Fitting an antibody to the active-site face of thioredoxin

The surface around the active site of thioredoxin poses a mixed chemical problem. An exposed tryptophan and several aliphatic side chains lie among charged residues and open stretches of backbone, so a binder must cover nonpolar surface without leaving polar groups short of partners. The target here was a thioredoxin from Pseudomonadota, and the binder was an antibody Fv. All structures and effects on binding were computational predictions, and none was measured.

Target sequence: MSSNLIVHATDATFEQDVLKSDVPVLLDFWAPWCGPCKMIAPILDEVAAEFEGRLKVVKVNIDENEQTPSQFGVRGIPTLMVFKDGQNVATKVGALAKGQLVAFVNASI

Starting antibody: VH: EVQLVQSGAEVKKPGESLKISCKGSGYTFDDYFDGWVRQMPGKGLEWMGMIDPDEDVTYYSEKFKVQVTISADKSISTAYLQWSSLKASDTAMYYCARYIYTEGGYSTYWGQGTLVTVSS VL: DIVMTQTPLSLSVTPGQPASISCRSSQSAVFLFFPPELHWYLQKPGQSPQLLIYEVSNRASGVPDRFSGSGSGTDFTLKISRVEAEDVGVYYCMQQYKPLYTFGQGTKVEIK

Computed backbone of the complex, before any changes:
């Protein structure tokens, strides 16, 4: 179940949702048929709540959006990226446990 | 302990409908897919399709997508495979499989199979 | 749909000897999953299939270390370092390629 804190970006809204964000962004490239992506979805909801005001959590569905994954060289899902001031400052491919995800975010913001 | 229990063997005539079931027990996983696999007598495994019970979204192999209906009732941990009109060529063993993704990795659990015999 | 091609389709092996089974996909899964969603199953005579290897090279719980998986791109291999009588059955590779799964034809392993 998605949190109302999660932003679902599209190819058309990506610039505004991620690149022009006033706070760091945790970006998740996912697909509805991706089991590991579904495993981390509730963890992303928890992180969004825990970091509210300090981090914006954004998801891009690669089934519906082809340009953005290609632009950032996404070669597998899930792929997690942290953006600061419009720049990708960290990338992790594959699912993470909550503690690992929190550490990944904290190291990057 | 995870168990998938399928409904019993069926003997049917061509043209009849059929709905077989696969019920899970002994686990508390929140996210999984339920798949169905056909094995014709003496043949290999054929993936038919799967359902995400949480989203009620079904994915079918091209070969099977107009021949069967896959559904689920997540409240009782049960998936279904259904034919509206059986053919003799539907005679086969049908397995359910549950695909589970956790922090510990991928796991797959299988039902015992349901033998469906369709004879004229 | 993708096609998964296994070779050989049948093996007859002397007990204690190695066996190797190849699985080739008509479509690379590397660009869609990391690690690739490529799995190996064993169906022993009269039984339901059981998971042996998941995501190319990870042994499922309870699977002996004589079983190993490897590969990348479109080419994957299952190896049994020393075949035992209990290893007889049909081995299948299975790959997910958005959103669909596909089995190989199966490789029957027998003791000679």
């Amino acid at each position: 179940m998605s949190s109302n804190l999660i932003v679902h970006a599209t190819d058309a809204t990506f610039e505004q949702d991620v690149l022009k964000s006033d706070v760091p962004v945790l970006l998740d490239f996912w697909a509805p048929w991706c089991g590991p992506c579904k495993m981390i979805a509730p963890i992303l909801d928890e992180v969004a709540a825990e970091f509210e005001g300090r981090l914006k959590v954004v998801k891009v569905n690669i089934d519906e959006n082809e340009q953005t994954p290609s632009q950032f060289g996404v070669r597998g899902i899930p792929t997690l990226m942290v953006f600061k001031d419009g720049q990708n400052v960290a990338t992790k491919v594959g699912a993470l446990a909550k503690g690992q995800l929190v550490a990944f975010v904290n190291a990057s913001i | 302990e995870v168990q998938l229990v399928q409904s019993g063997a069926e003997v049917k005539k061509p043209g009849e409908s059929l709905k077989i079931s696969c019920k899970g027990s002994g686990y508390t996983f929140d996210d999984y897919f339920d798949g169905w696999v056909r094995q014709m007598p003496g043949k290999g495994l054929e993936w038919m399709g799967m359902i995400d019970p949480d989203e009620d979204v079904t994915y079918y192999s091209e070969k099977f997508k107009v021949q069967v209906t896959i559904s689920a009732d997540k409240s009782i941990s049960t998936a279904y495979l259904q034919w509206s009109s059986l053919k003799a060529s539907d005679t086969a063993m049908y397995y359910c499989a549950r695909y589970i993704y956790t922090e510990g990795g991928y796991s797959t659990y299988w039902g015992q199979g349901t033998l469906v015999t369709v004879s004229s | 749909d993708i096609v998964m091609t296994q070779t050989p389709l049948s093996l007859s092996v002397t007990p204690g000897q190695p066996a190797s089974i190849s699985c080739r996909s008509s479509q690379s899964a590397v660009f869609l999953f990391f690690p690739p969603e490529l799995h190996w199953y064993l169906q022993k005579p009269g039984q339901s299939p059981q998971l042996l290897i998941y995501e190319v090279s990870n042994r499922a719980s309870g699977v002996p270390d004589r079983f190993s998986g490897s590969g990348s791109g479109t080419d994957f291999t299952l190896k049994i370092s020393r075949v035992e009588a209990e290893d007889v059955g049909v081995y299948y590779c299975m790959q997910q390629y958005k959103p669909l799964y596909t089995f190989g034809q199966g490789t029957k392993v027998e003791i000679k």

Numbering is sequential along each chain. Antibody residues are marked VH or VL, and unmarked residues belong to thioredoxin. Each variant was built from and compared with the best design so far, called the reference.

In the starting model, VH Phe33 and Tyr59 and VL Phe33, Lys98 and Pro99 surrounded the target's Trp33. VH Asp52 formed a salt bridge with Lys38, and CDR-L1 made backbone hydrogen bonds with Arg75 and Ile77.

Relative to this first reference, VH D52W + VL V30Y + VL F33W was predicted to bind worse. The substitutions removed the carboxylate paired with Lys38 and enlarged side chains beside Arg75 and Trp33. Lost charge pairing or crowding may have been responsible, but the variant could not be placed reliably.

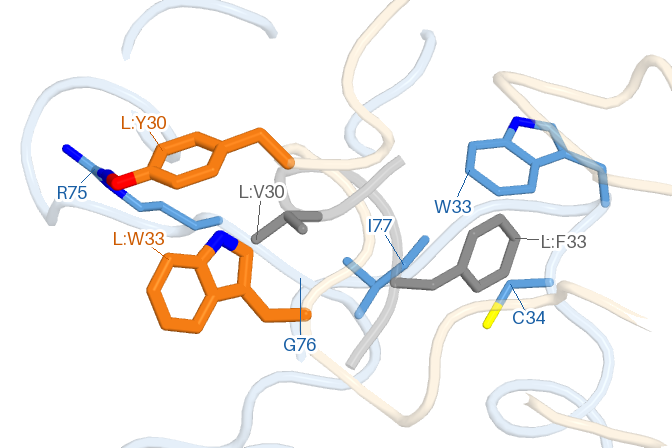
VL F33W and V30Y near target Trp33, Cys34 and Arg75 to Ile77, with old side chains gray, new ones orange and target residues blue. Here and below, any dashes link polar atoms that lie close in one sampled model; the text goes by what most predictions agree on, which may be fewer bonds.

The modelled interaction of VH F33L + VH E103R lost strength against the reference. VH Phe33 had rested on Trp33 and Lys38, and VH Glu103 on Ala97. The new binding geometry was too uncertain to show what either replacement did.

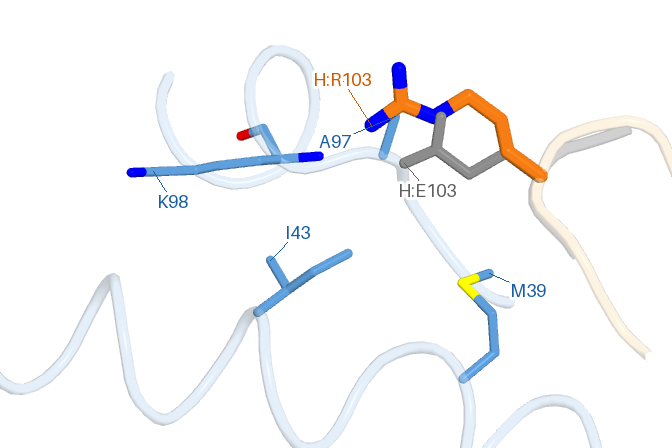
VH E103R, overlaid on the earlier pose, near target Met39, Ile43, Ala97 and Lys98.

For VH Y59M + VH E103W, the computed verdict was a gain. VH Met59 kept the contact with Trp33. In CDR-H3, where glutamate had reached only Ala97, tryptophan spread across Met39, Ile40, Ile43, Ala95, Leu96 and Ala97. A broad indole suits this nonpolar patch better than a carboxylate, making it the likely contributor, although it was not tested alone. VH Asp31 also gained contact with Met39, and VH Phe33 with Cys34 and Gly35. This variant became the reference.

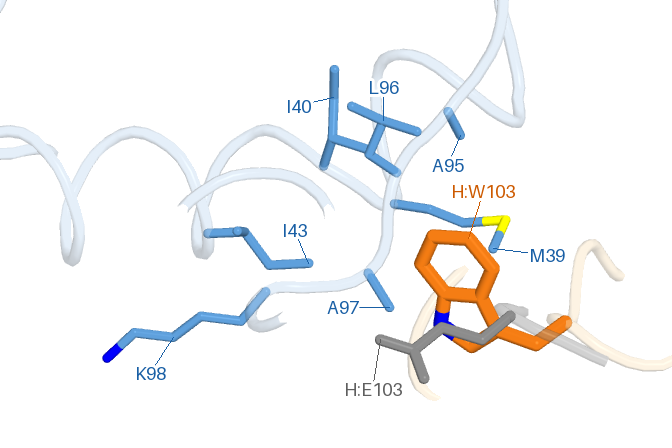
VH E103W beside target Met39, Ile40, Ile43 and Ala95 to Lys98.

With VH M59Y + VL K98R in place, the target was predicted to be engaged worse than by the reference. Both positions still lay against Trp33, but the contacts just acquired by VH Asp31 and Phe33 disappeared. This suggested a shift in the seating of CDR-H1, and the pair was dropped.

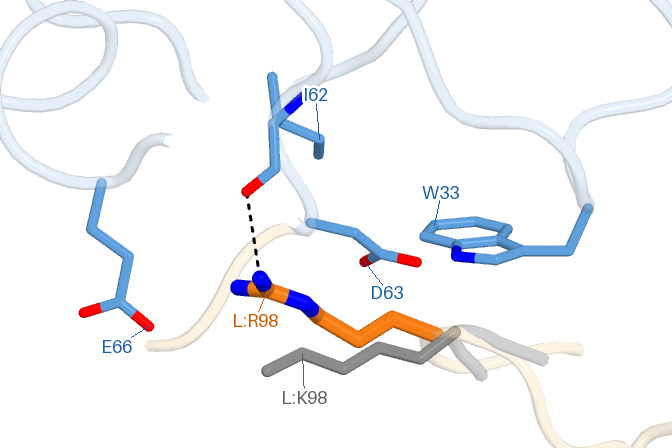
VL K98R near target Trp33, Ile62, Asp63 and Glu66.

Relative to the reference, VH D31P + VH T102S + VL F33Y was expected to bind better. VH Pro31 met Lys38 and Met39 as aspartate had, and VH Ser102, like threonine, only grazed Met39. VL Tyr33 kept Trp33 but gave up Ile77. VH Phe33 left Gly35, and a salt bridge from VH Asp54 to Lys38 was lost. These contacts did not explain the gain, though proline may have stiffened CDR-H1. All three substitutions were carried forward.

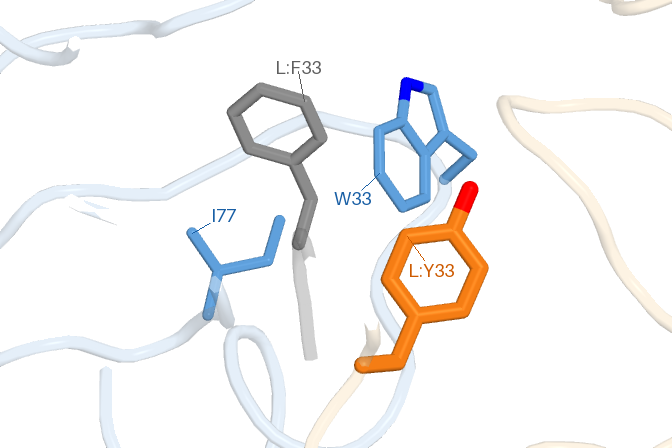
VL F33Y near target Trp33 and Ile77, with the old binder overlaid on the new pose.

The modelled interaction of VH M59Y + VL K98R + VL L100P gained strength, and this variant became the reference. VH Tyr59 and VL Arg98 both lay against Trp33, and the arginine added a salt bridge to Asp63. VH Asp52 lost its packing against Lys38, and VL Gln96 its hydrogen bond to the Trp33 backbone. Neither leucine nor proline at VL 100 made a lasting target contact. Since the other two substitutions had earlier lost as a pair, their value apparently depended on context. Proline may have shaped CDR-L3 to present the arginine, or the intervening substitutions may have helped.

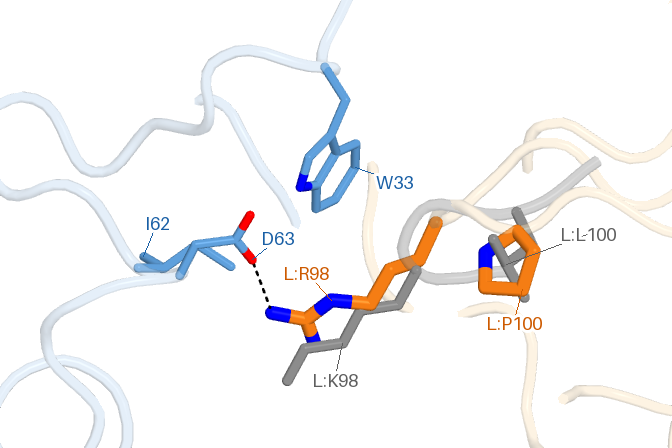
VL K98R and L100P with target Trp33, Ile62 and Asp63.

For VL V30E + VL F31K + VL L32F, the computed verdict was neutral, and the reference stood. VL Val30 and Phe31 had made backbone hydrogen bonds to the target's Gly76 and Arg75, respectively. Both bonds disappeared, and VL 32 remained marginal, but VL Glu30 formed a salt bridge with Arg75 that may have compensated.

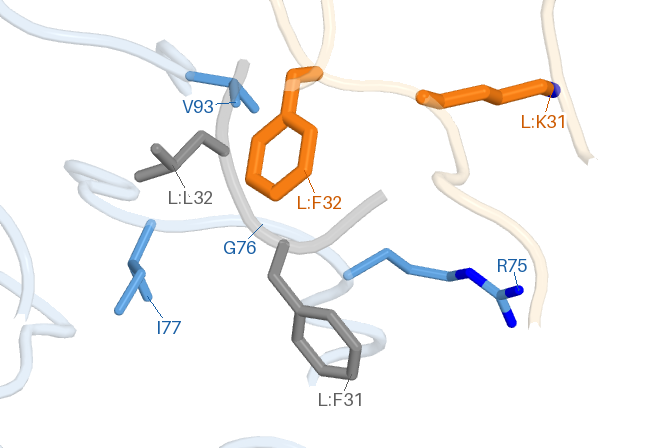
VL L32F and F31K near target Arg75 to Ile77 and Val93, with the old binder overlaid on the new pose.

With VH F33W + VL F31R in place, predicted engagement was worse. The larger ring kept Trp33 and Lys38 and added Gly35, while VL Tyr33 reached Pro36. However, VL Arg31 lost the backbone hydrogen bond to Arg75 and brought a like charge near it, which may have outweighed the added packing.

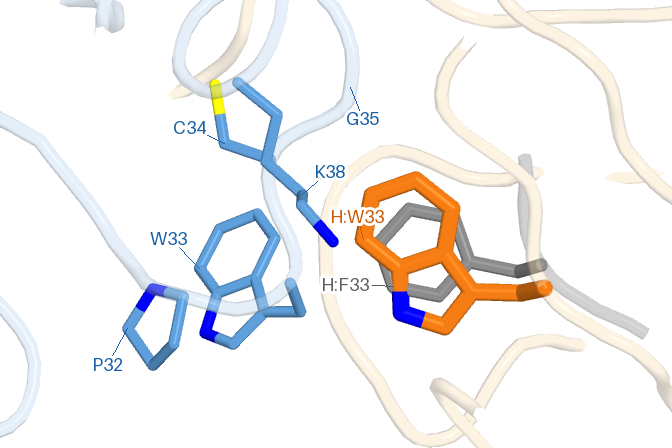
VH F33W beside target Pro32 to Gly35 and Lys38.

Relative to the reference, VH F33D + VH E55W + VH S102V was predicted to bind far worse. No dependable model of the complex emerged. VH Glu55 and Ser102 had only brushed the target's Lys38 and Met39, so a plausible cause was the exchange of an aromatic partner of Trp33 for a small, charged group.

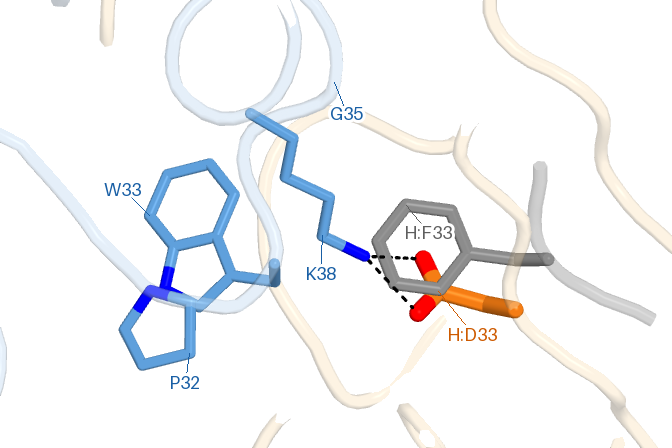
VH F33D with target Pro32, Trp33, Gly35 and Lys38.

The modelled interaction of VH F33I + VL V30W lost a great deal of strength. Isoleucine retained Lys38 but no longer reached Trp33, perhaps because a branched chain could not replace a flat ring. VL Trp30 leaned on Arg75 but lacked valine's backbone bond to Gly76. The return of the salt bridge from VH Asp54 to Lys38 did not rescue the variant.

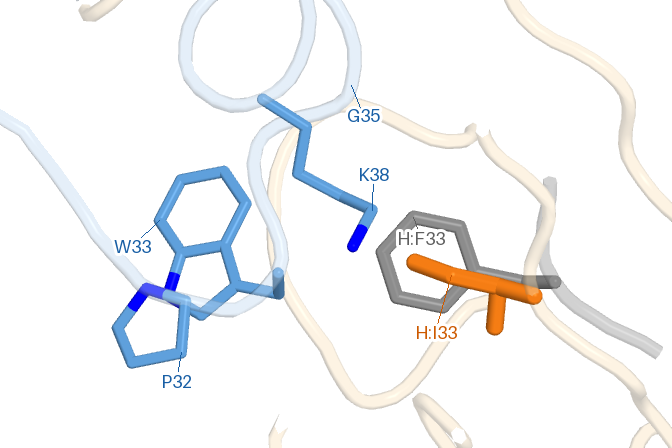
VH F33I with target Pro32, Trp33, Gly35 and Lys38.

For VL V30E + VL Y97F, the computed verdict was neutral, and neither was kept. Glutamate again gave up the bond to Gly76, this time only skimming Arg75, while either ring at VL 97 made little contact with Trp33. The Gly76 bond thus seemed dispensable even without a salt bridge to replace it.

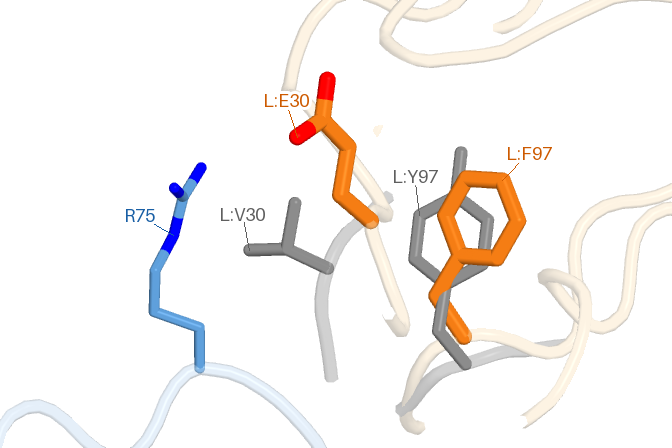
VL V30E and Y97F with target Arg75.

With VL Y33V + VL Y97I + VL P99H in place, predicted engagement matched that of the reference, which was retained. VL Tyr33 had lain on Val93 in the reference, whereas valine met Trp33, Cys34, Pro36 and Ile77. VL His99 preserved proline's contact with Trp33, and VL 97 stayed peripheral. VH Met50 gained Trp33, and VH Asp52 and Asp54 added contacts with the target's Lys38, but VL Arg98 lost Asp63. The changes appeared to cancel.

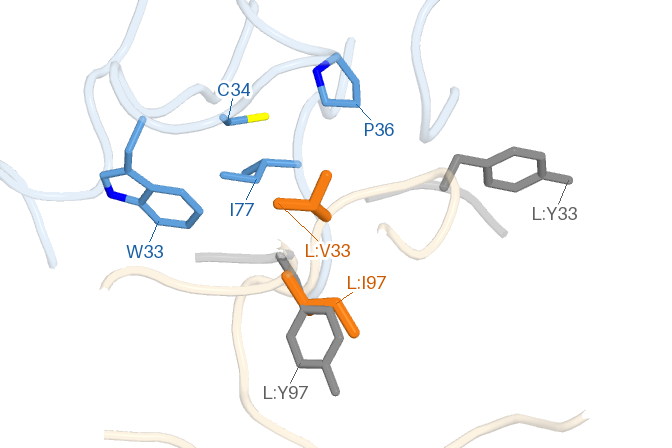
VL Y33V and Y97I near target Trp33, Cys34, Pro36 and Ile77, with the old binder overlaid on the new pose.

Relative to the reference, VH F33Y + VH Y101R + VL L32I was expected to bind far worse. VH Tyr33 kept its packing and added hydrogen bonds to the backbone of Pro32 and Trp33, and VL Ile32 gained a backbone bond to Arg75. VH Tyr101 had covered Gly35, Pro36 and Met39, whereas arginine missed Gly35. The contacts hardly explained so large a loss, although placing a charge on this nonpolar start of a helix may have been costly.

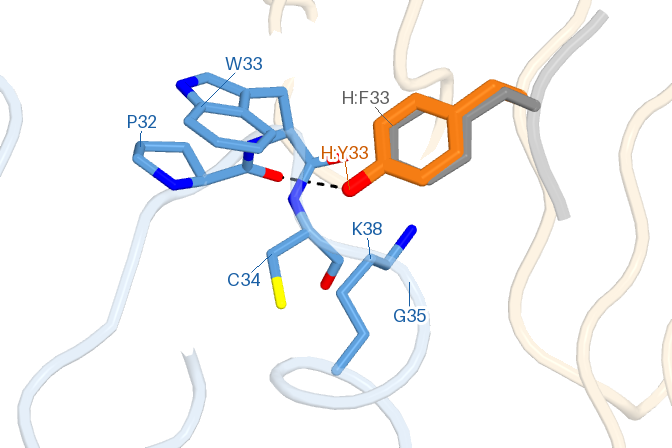
VH F33Y beside target Pro32 to Gly35 and Lys38.

The modelled interaction of VH S102M + VL L32Y lost strength against the reference. Methionine, like serine, scarcely reached Met39. Tyrosine made a backbone hydrogen bond to Ile77, where leucine had only brushed Gly76 and Ile77. The contacts left this loss unexplained.

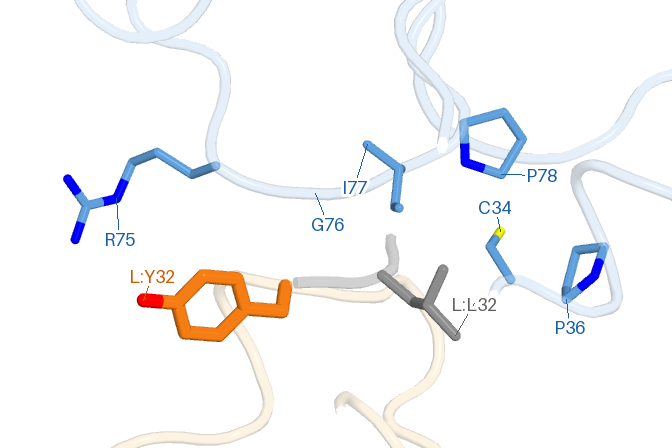
VL L32Y near target Cys34, Pro36 and Arg75 to Pro78.

For VH E55R + VL P99S + VL Y101V, the computed verdict was a large loss. VH Arg55 bonded to the Pro32 backbone, but reversed a charge near Lys38. VL Ser99 still met Trp33, while VL 101 lost its slight contact there. Despite new contacts elsewhere, VH Phe33 left Lys38, and VL Arg98 left both Trp33 and Asp63. The CDR-L3 substitutions may have disturbed the support for that arginine.

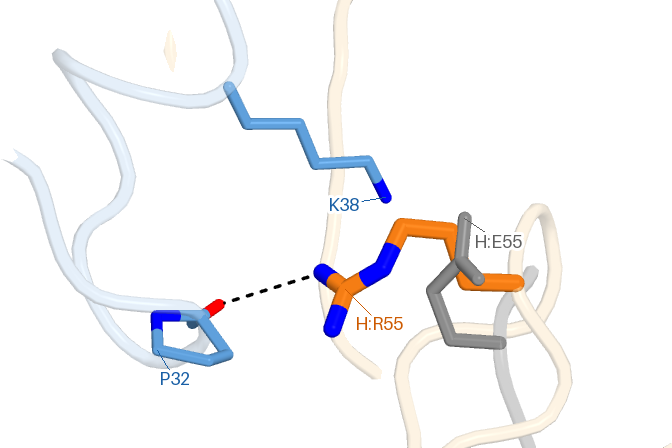
VH E55R near target Pro32 and Lys38.

With VL F31H + VL R98N + VL P99I in place, predicted engagement was far worse. VL His31 lost the backbone bond to Arg75, and the short, neutral VL Asn98 lost the Asp63 salt bridge and most of its contact with Trp33. These losses probably dominated, although VL Ile99 stayed against Trp33, VL Glu37 reached Pro36 and VL Tyr101 bonded to the Trp33 backbone.

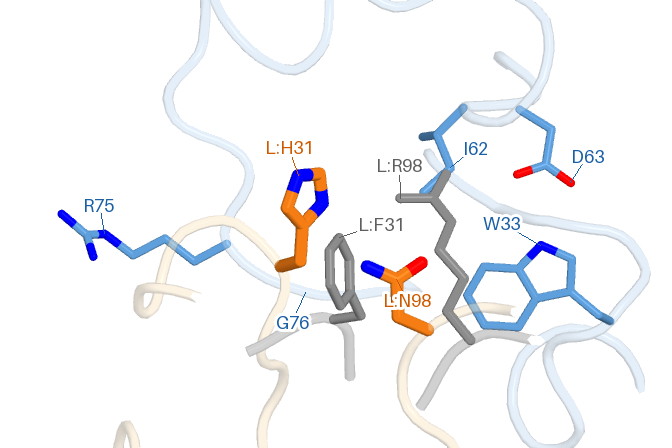
VL F31H and R98N with target Trp33, Ile62, Asp63, Arg75 and Gly76.

The best design overall was the sixth variant, which was predicted to bind far better than the start and had a confidently modelled interface. It carried VH D31P + T102S + E103W and VL F33Y + K98R + L100P, with VH 59 restored to tyrosine.

Final antibody: VH: EVQLVQSGAEVKKPGESLKISCKGSGYTFDPYFDGWVRQMPGKGLEWMGMIDPDEDVTYYSEKFKVQVTISADKSISTAYLQWSSLKASDTAMYYCARYIYSWGGYSTYWGQGTLVTVSS VL: DIVMTQTPLSLSVTPGQPASISCRSSQSAVFLYFPPELHWYLQKPGQSPQLLIYEVSNRASGVPDRFSGSGSGTDFTLKISRVEAEDVGVYYCMQQYRPPYTFGQGTKVEIK

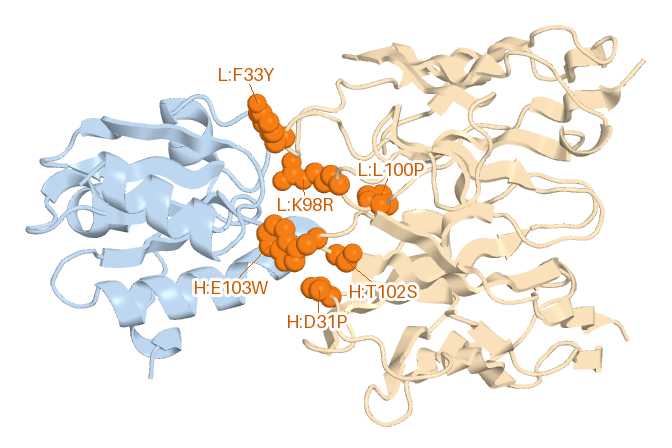
The final complex, with thioredoxin pale blue, the antibody pale orange and side chains that differ from the start as orange spheres.

The predictions favored a binder that enclosed Trp33 with phenylalanine at VH 33, tyrosine at VH 59, arginine at VL 98 and proline at VL 99. They also favored aromatic cover for the neighboring nonpolar surface, with VH Tyr101 over Gly35, Pro36 and Met39, and VH Trp103 spanning the patch from Met39 to Ala97. Around these lay VH Pro31 against the helix, salt bridges from VH Asp52 to Lys38 and VL Arg98 to Asp63, and a backbone bond from VL Phe31 to Arg75. VL 30 and 97 tolerated some change.

Every variant that replaced VH Phe33 was predicted to bind worse, as were those with tryptophan at VH 52, arginine at VH 55, 101 or 103, or asparagine at VL 98. Each came with other substitutions, so these cautions remain inferences. Overall, the predictions favored nonpolar cover bordered by matched charges, and extra hydrogen bonds did not reliably improve on it.